User: The target is a DUF4440 domain-containing protein from Candidatus Pelagibacterales.

Target sequence: MSILEKLNKAIMEKDGAAAGELVHDDYKMFSHLKGEYVHMGKAGMVEAVSKGMMSPAKYRILFENDEIGFDHAYVTYQDGNTEALMCCWKFKDGKIIEVETGATKIPK

Starting binder: QDLLALVRSLSPAARRAVRRRILRIMERRGGSEDISGRDQMHLQVVMDELARSSSSSSSISSSEEERAERIIEAVAKDYLGVDADDQ

Reply: All structures and binding outcomes here are computer predictions, not measurements.

User: The first variant swaps D to I at position 2 and D to E at position 34, both in binder loops. D2 touches target G41 and hydrogen-bonds to A43's backbone, while D34 has no lasting contact. Does this weaken or strengthen binding?

Reply: It is predicted to weaken it, leaving no reliable pose. Isoleucine's side chain cannot hydrogen-bond, which may matter, but either swap could be responsible.

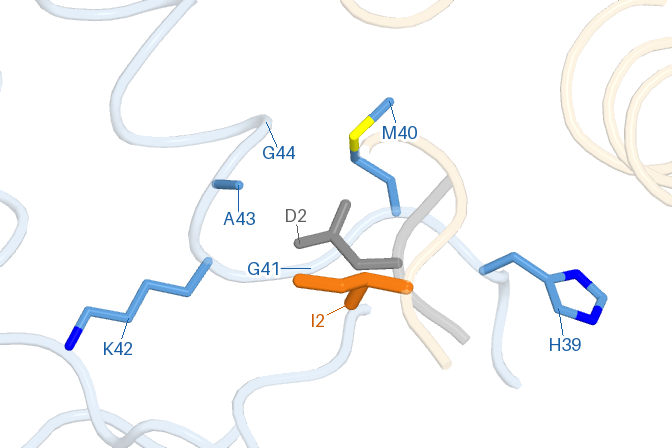
D to I at position 2 near target G41 and A43, with the old side chain gray, the new one orange and the target blue. The close-ups each come from a single predicted structure, whose polar contacts are dashed; the text follows the consensus of the predictions, so the two can differ.

User: Is the binder improved by Q to E at position 1 and Y to P at position 79? Q1 grazes target H39, and Y79, in helix 4, grazes target M40.

Reply: It appears not; predicted binding worsens and the pose becomes uncertain. Proline may distort the helix, though its effect isn't isolated.

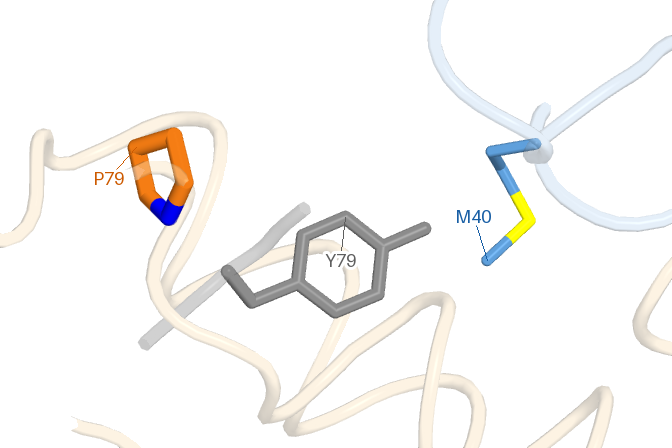
Y to P at position 79, overlaid on the parent's pose, with target M40.

User: In helix 3, R38 rests against target M29, and H42 against M29 and M40. Should R to M at position 38 with H to N at position 42 bind worse than the parent?

Reply: No, it should bind better, and it becomes the parent. Binder M38 keeps the M29 contact, while N42 touches only M40. This greasy patch may prefer methionine to charged arginine, but the swaps share the credit.

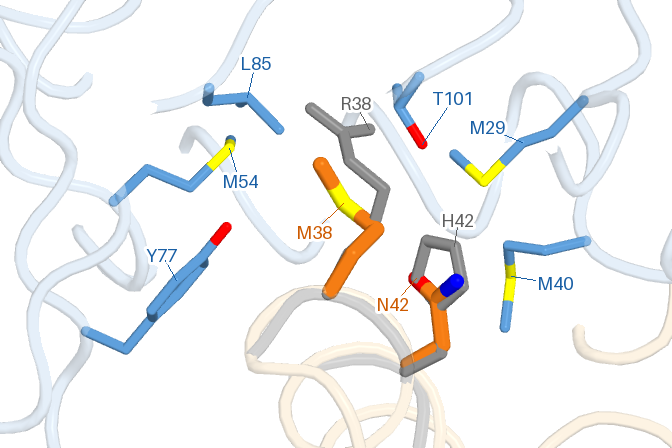
R to M at position 38 and H to N at position 42, with target M29 and M40.

User: Is L to V at position 4 a gain or a loss? This helix 1 leucine touches target A43, G44 and E47.

Reply: Seemingly a wash in the model, so the parent stays. Valine no longer reaches E47 but keeps A43 and G44, which apparently suffices.

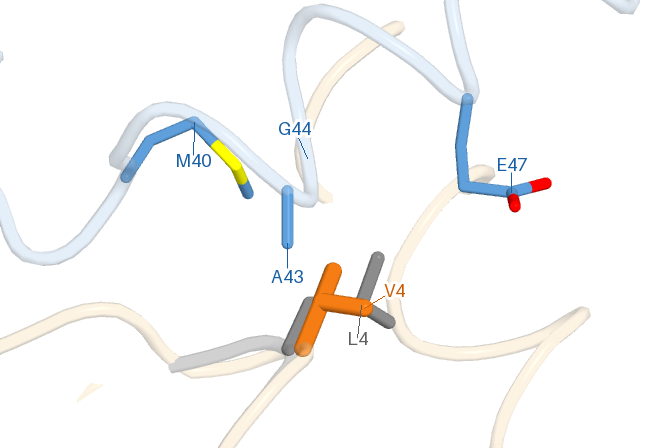
L to V at position 4, with target A43, G44 and E47.

User: In helix 3, M41 nestles among target A48, M53, M54 and Y77, and Q44 touches M53. True or false: with M to Y at position 41 and Q to I at position 44, the binder no longer matches the parent.

Reply: True, predicted binding is far worse, with no dependable pose. A rigid tyrosine may not fit where flexible methionine does, though isoleucine could contribute.

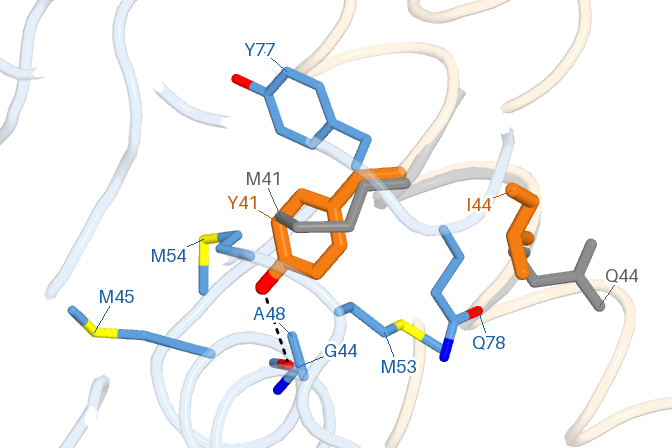
M to Y at position 41 and Q to I at position 44, with target A48, M53, M54 and Y77.

User: L3 lies against target H39, sharing a backbone hydrogen bond, and loop residue S36 skims target E83 and K105. Does L to A at position 3 with S to R at position 36 weaken or strengthen binding?

Reply: It weakens predicted binding. A3 keeps both H39 interactions, but R36 brings its positive charge beside K105, and binder I35 loses its backbone hydrogen bond there. Repulsion is plausible, though the smaller alanine may also cost something.

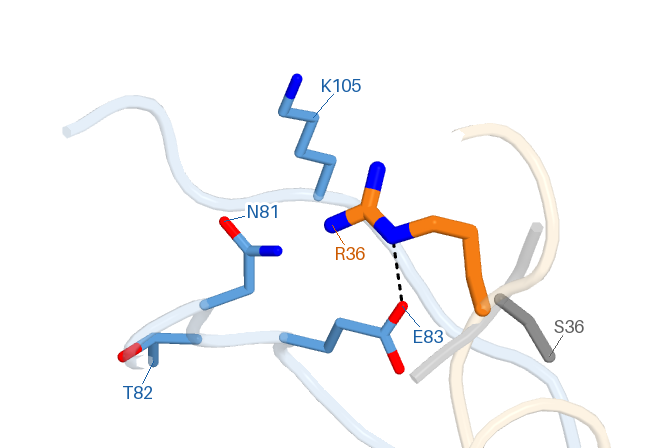
S to R at position 36, with target E83 and K105.

User: D78, in helix 4, touches target V38 and hydrogen-bonds with K34 and H39. Is the binder improved by D to E at position 78?

Reply: It appears not; the prediction hardly changes. E78 loses the K34 bond but keeps those to H39, suggesting room for a longer side chain.

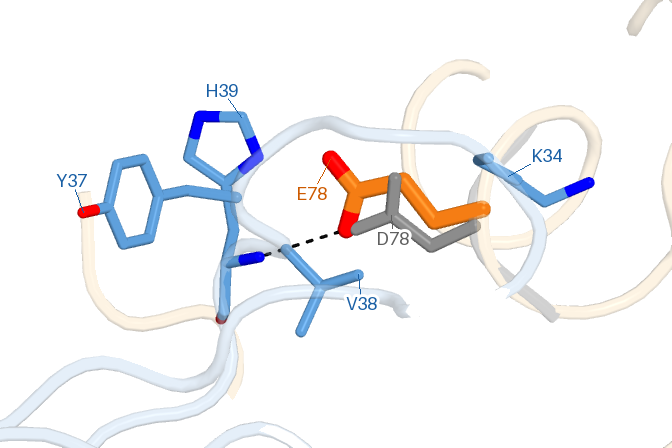
D to E at position 78, with target K34, V38 and H39.

User: Binder M38 touches target M29, and V45, also in helix 3, touches E47, A48 and M53. Should M to L at position 38 with V to Q at position 45 bind worse than the parent?

Reply: Yes, far worse by prediction, with no trustworthy pose. Polar glutamine may suit valine's largely hydrophobic site poorly, although leucine isn't cleared.

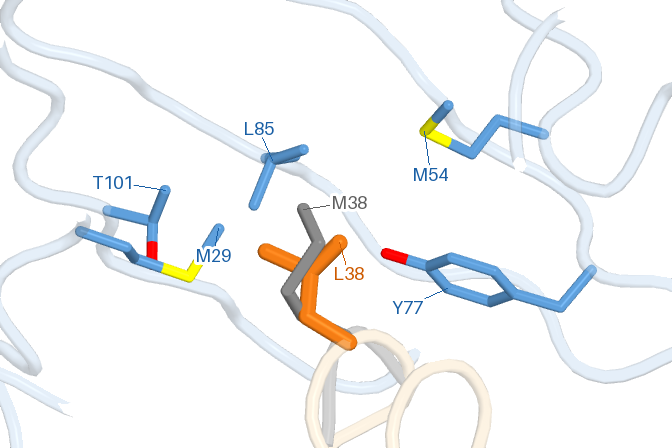
M to L at position 38, with target M29, Y77 and L85.

User: Binder Y79 only brushes target K34, H39 and M40. Is Y to F at position 79 a gain or a loss?

Reply: Seemingly a gain in the model, and it is carried forward. F79 settles against target M40, as do binder L3, V45 and V46. Removing the hydroxyl probably lets a hydrophobic cluster close around that methionine.

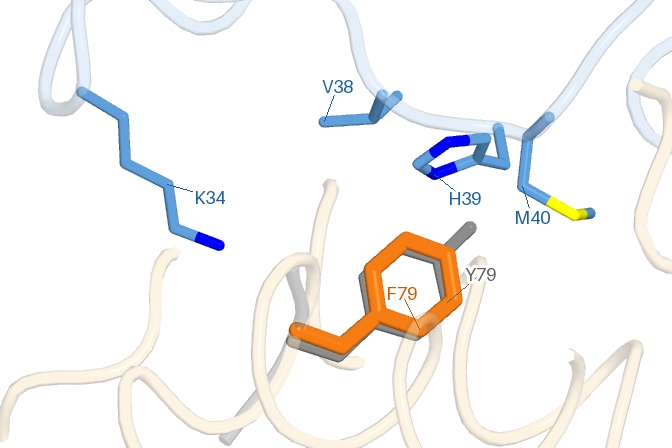
Y to F at position 79, with target K34, H39 and M40.

User: In helix 4, A74 touches target H39 and F79 touches M40. True or false: with A to F at position 74 and F to Y at position 79, the binder falls short of the parent.

Reply: True, it is predicted to bind less well. Both positions keep their partners, but binder L3, V45 and V46 lose M40. The returning hydroxyl likely undoes the cluster, leaving F74's own effect unclear.

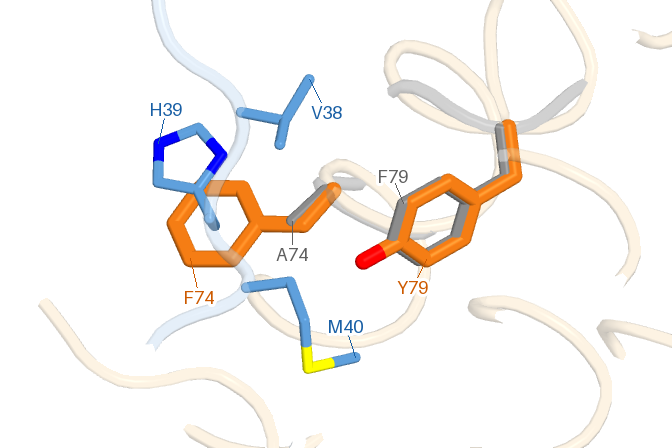
A to F at position 74 and F to Y at position 79, with target H39 and M40.

User: Binder M38 contacts target M29, and N42 contacts M40. Does M to E at position 38 with N to M at position 42 weaken or strengthen binding?

Reply: It weakens it in the prediction. E38 trades M29 for a hydrogen bond to target T101, while M42 touches both M29 and M40. These contacts don't explain the loss.

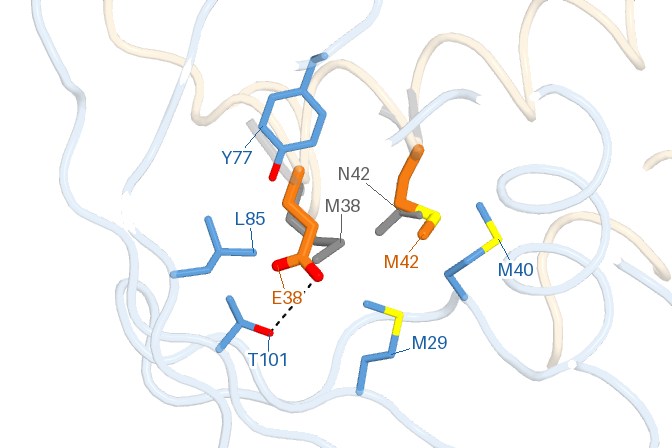
M to E at position 38 and N to M at position 42, with target M29, M40 and T101.

User: D48, in helix 3, forms a salt bridge with target K51, and K77, in helix 4, grazes K34. Is the binder improved by D to E at position 48 and K to E at position 77?

Reply: It appears not; predicted binding is about level. E48 keeps the bridge and E77 makes a backbone hydrogen bond with K34. Either acid seems to serve at 48.

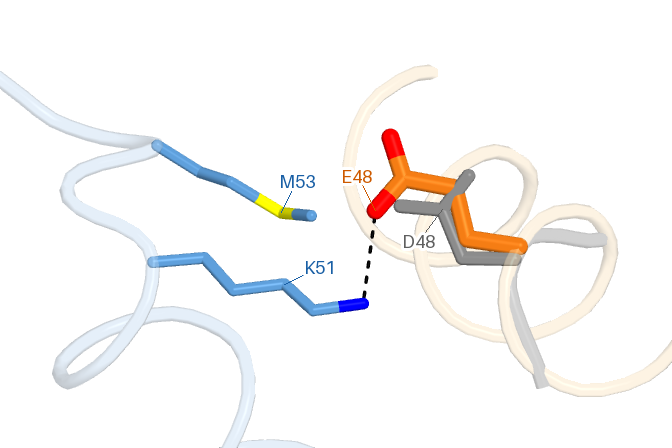
D to E at position 48, with target K51 and M53.

User: Binder Q1 skims target H39, and M38 rests on M29. Should Q to R at position 1 with M to E at position 38 bind worse than the parent?

Reply: No, it should bind about the same. R1 still only skims H39, while E38 touches M29 and hydrogen-bonds to T101. Glutamate seems tolerable here, which points to M42 in the previous loss, unless R1 is compensating.

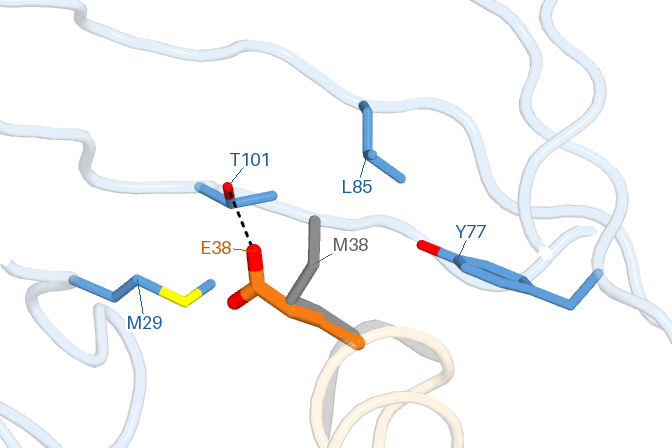
M to E at position 38, with target M29 and T101.

User: Binder D78 touches target V38 and H39 and hydrogen-bonds with K34 and H39. Is D to W at position 78 a gain or a loss?

Reply: Seemingly neither, as modelled. W78 loses the hydrogen bonds but still lies against V38 and H39. Perhaps its broad ring makes up for them.

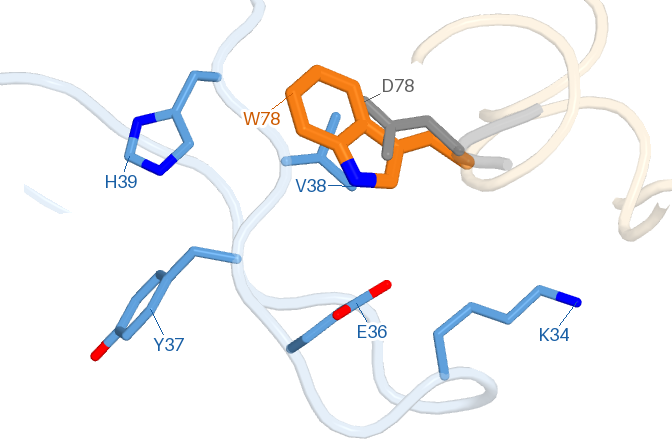
D to W at position 78, with target K34, V38 and H39.

User: Binder L3 touches target H39 and M40, with a backbone hydrogen bond to H39. True or false: with L to I at position 3, the binder no longer equals the parent.

Reply: False; it is expected to bind just as well. I3 loses M40 but retains both H39 interactions, which may matter more.

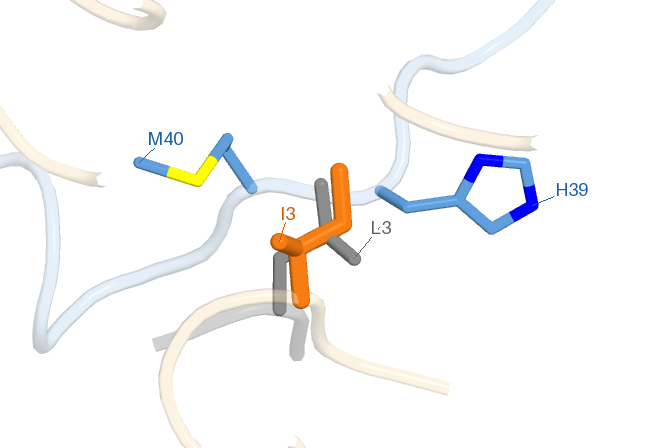
L to I at position 3, with target H39 and M40.

User: Loop residue E33 brushes target K105, and the backbone of G37, in helix 3, hydrogen-bonds to target E83. Does E to W at position 33 with G to V at position 37 weaken or strengthen binding?

Reply: It greatly weakens predicted binding, and no convincing pose remains. Glycine's close approach may leave no room for valine, though tryptophan could also interfere.

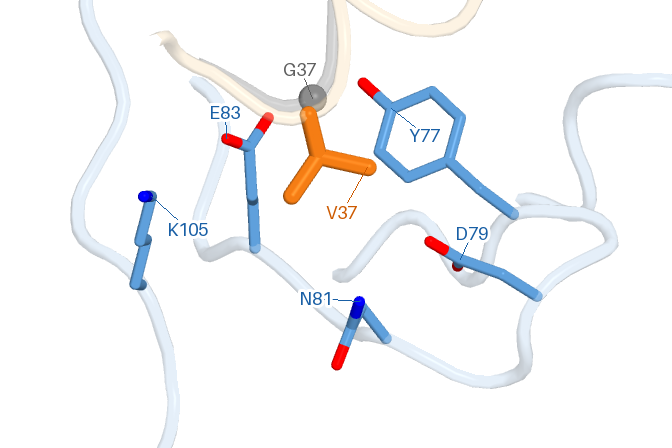
G to V at position 37, with target Y77, E83 and K105.

User: Binder L4 now touches only target A43, and P12, in helix 2, has no lasting contact. Is the binder improved by L to V at position 4 and P to N at position 12?

Reply: It appears so in the model, making this the parent. V4 touches A43 and G44, and binder D2 regains its hydrogen bond to A43. N12 stays clear of the target. Valine alone was neutral in an earlier parent, so replacing proline may help indirectly, but the contacts don't settle it.

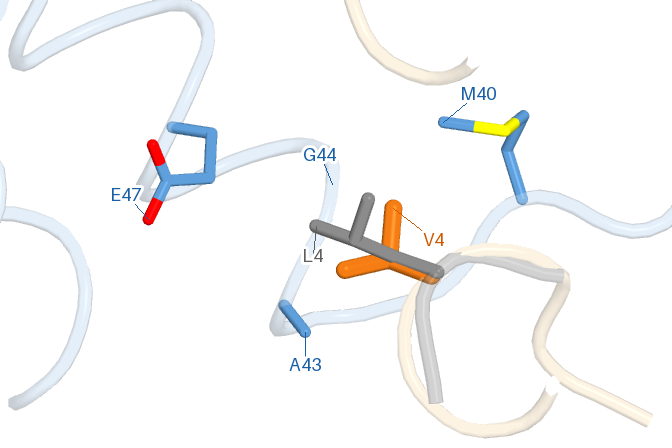
L to V at position 4, with target A43 and G44.

User: Binder D2 contacts target G41 and A43, and M41 sits among A48, M53, M54 and Y77. Should D to I at position 2 with M to K at position 41 bind worse than the parent?

Reply: Yes, it should bind far worse, without a credible pose. Burying lysine's charge in that hydrophobic pocket is probably costly, but I2 also appeared in an earlier losing variant.

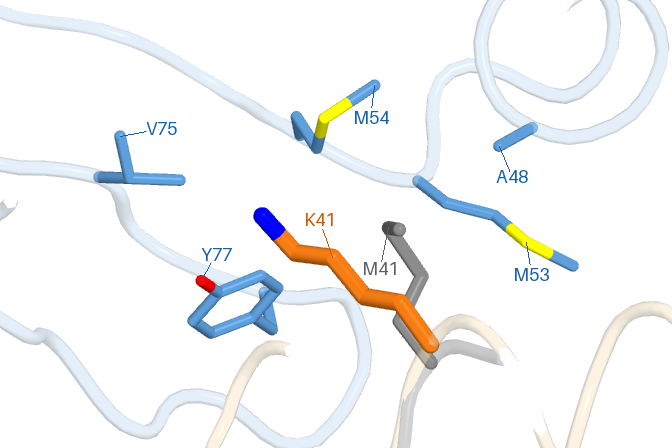
M to K at position 41, overlaid on the parent's pose, with target A48, M53, M54 and Y77.

User: Loop residue I35 makes a backbone hydrogen bond to target K105, and R70, in helix 4, has no steady partner. Is I to L at position 35 with R to F at position 70 a gain or a loss?

Reply: Seemingly a gain in predicted binding, and both swaps are kept. L35 preserves the bond, while F70 rests against target H39. That added ring contact may help, though neither swap is tested alone.

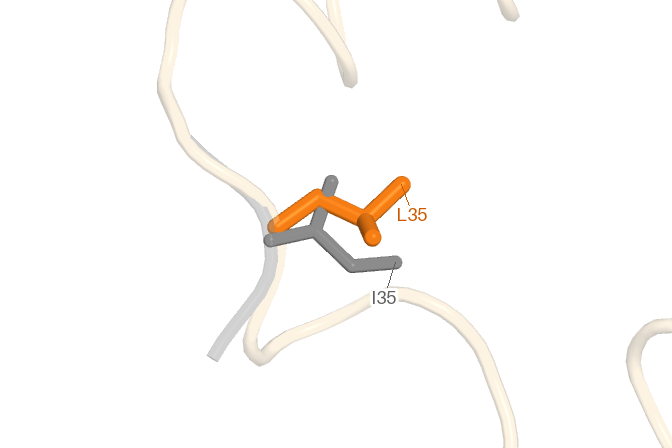
I to L at position 35, with no target residue close enough to draw.

User: Which design is best overall, and what does this target want?

Reply: That last variant, which has a confident modelled interface and is predicted to bind far better than the start: QDLVALVRSLSNAARRAVRRRILRIMERRGGSEDLSGMDQMNLQVVMDELARSSSSSSSISSSEEERAEFIIEAVAKDFLGVDADDQ

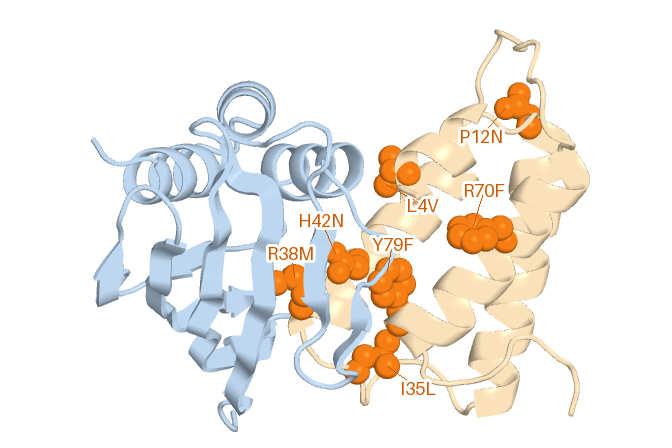
The final complex, with the target pale blue, the binder pale orange and changed side chains as orange spheres.

The predictions favor a hydrophobic core: binder M41 among target A48, M53, M54 and Y77, and binder V45, V46 and F79 around target M40. Phenylalanine over tyrosine at 79 is the only gain traced to one swap. M38 with N42 suits the patch at target M29 and M40, and binder L3, F70, A74 and D78 surround target H39.

At the edges, they favor keeping binder D2 and a compact V4 near target A43, glycine at 37 beside E83, and an acid at 48 facing K51. Binder positions 3 and 78 tolerate some variation.

The likely things to avoid in the binder are charge or a bulky ring at 41, a polar side chain at 45, bulk at 37, methionine at 42, isoleucine at 2, proline at 79 and positive charge beside target K105. Each of these warnings comes from paired swaps, so each remains an inference.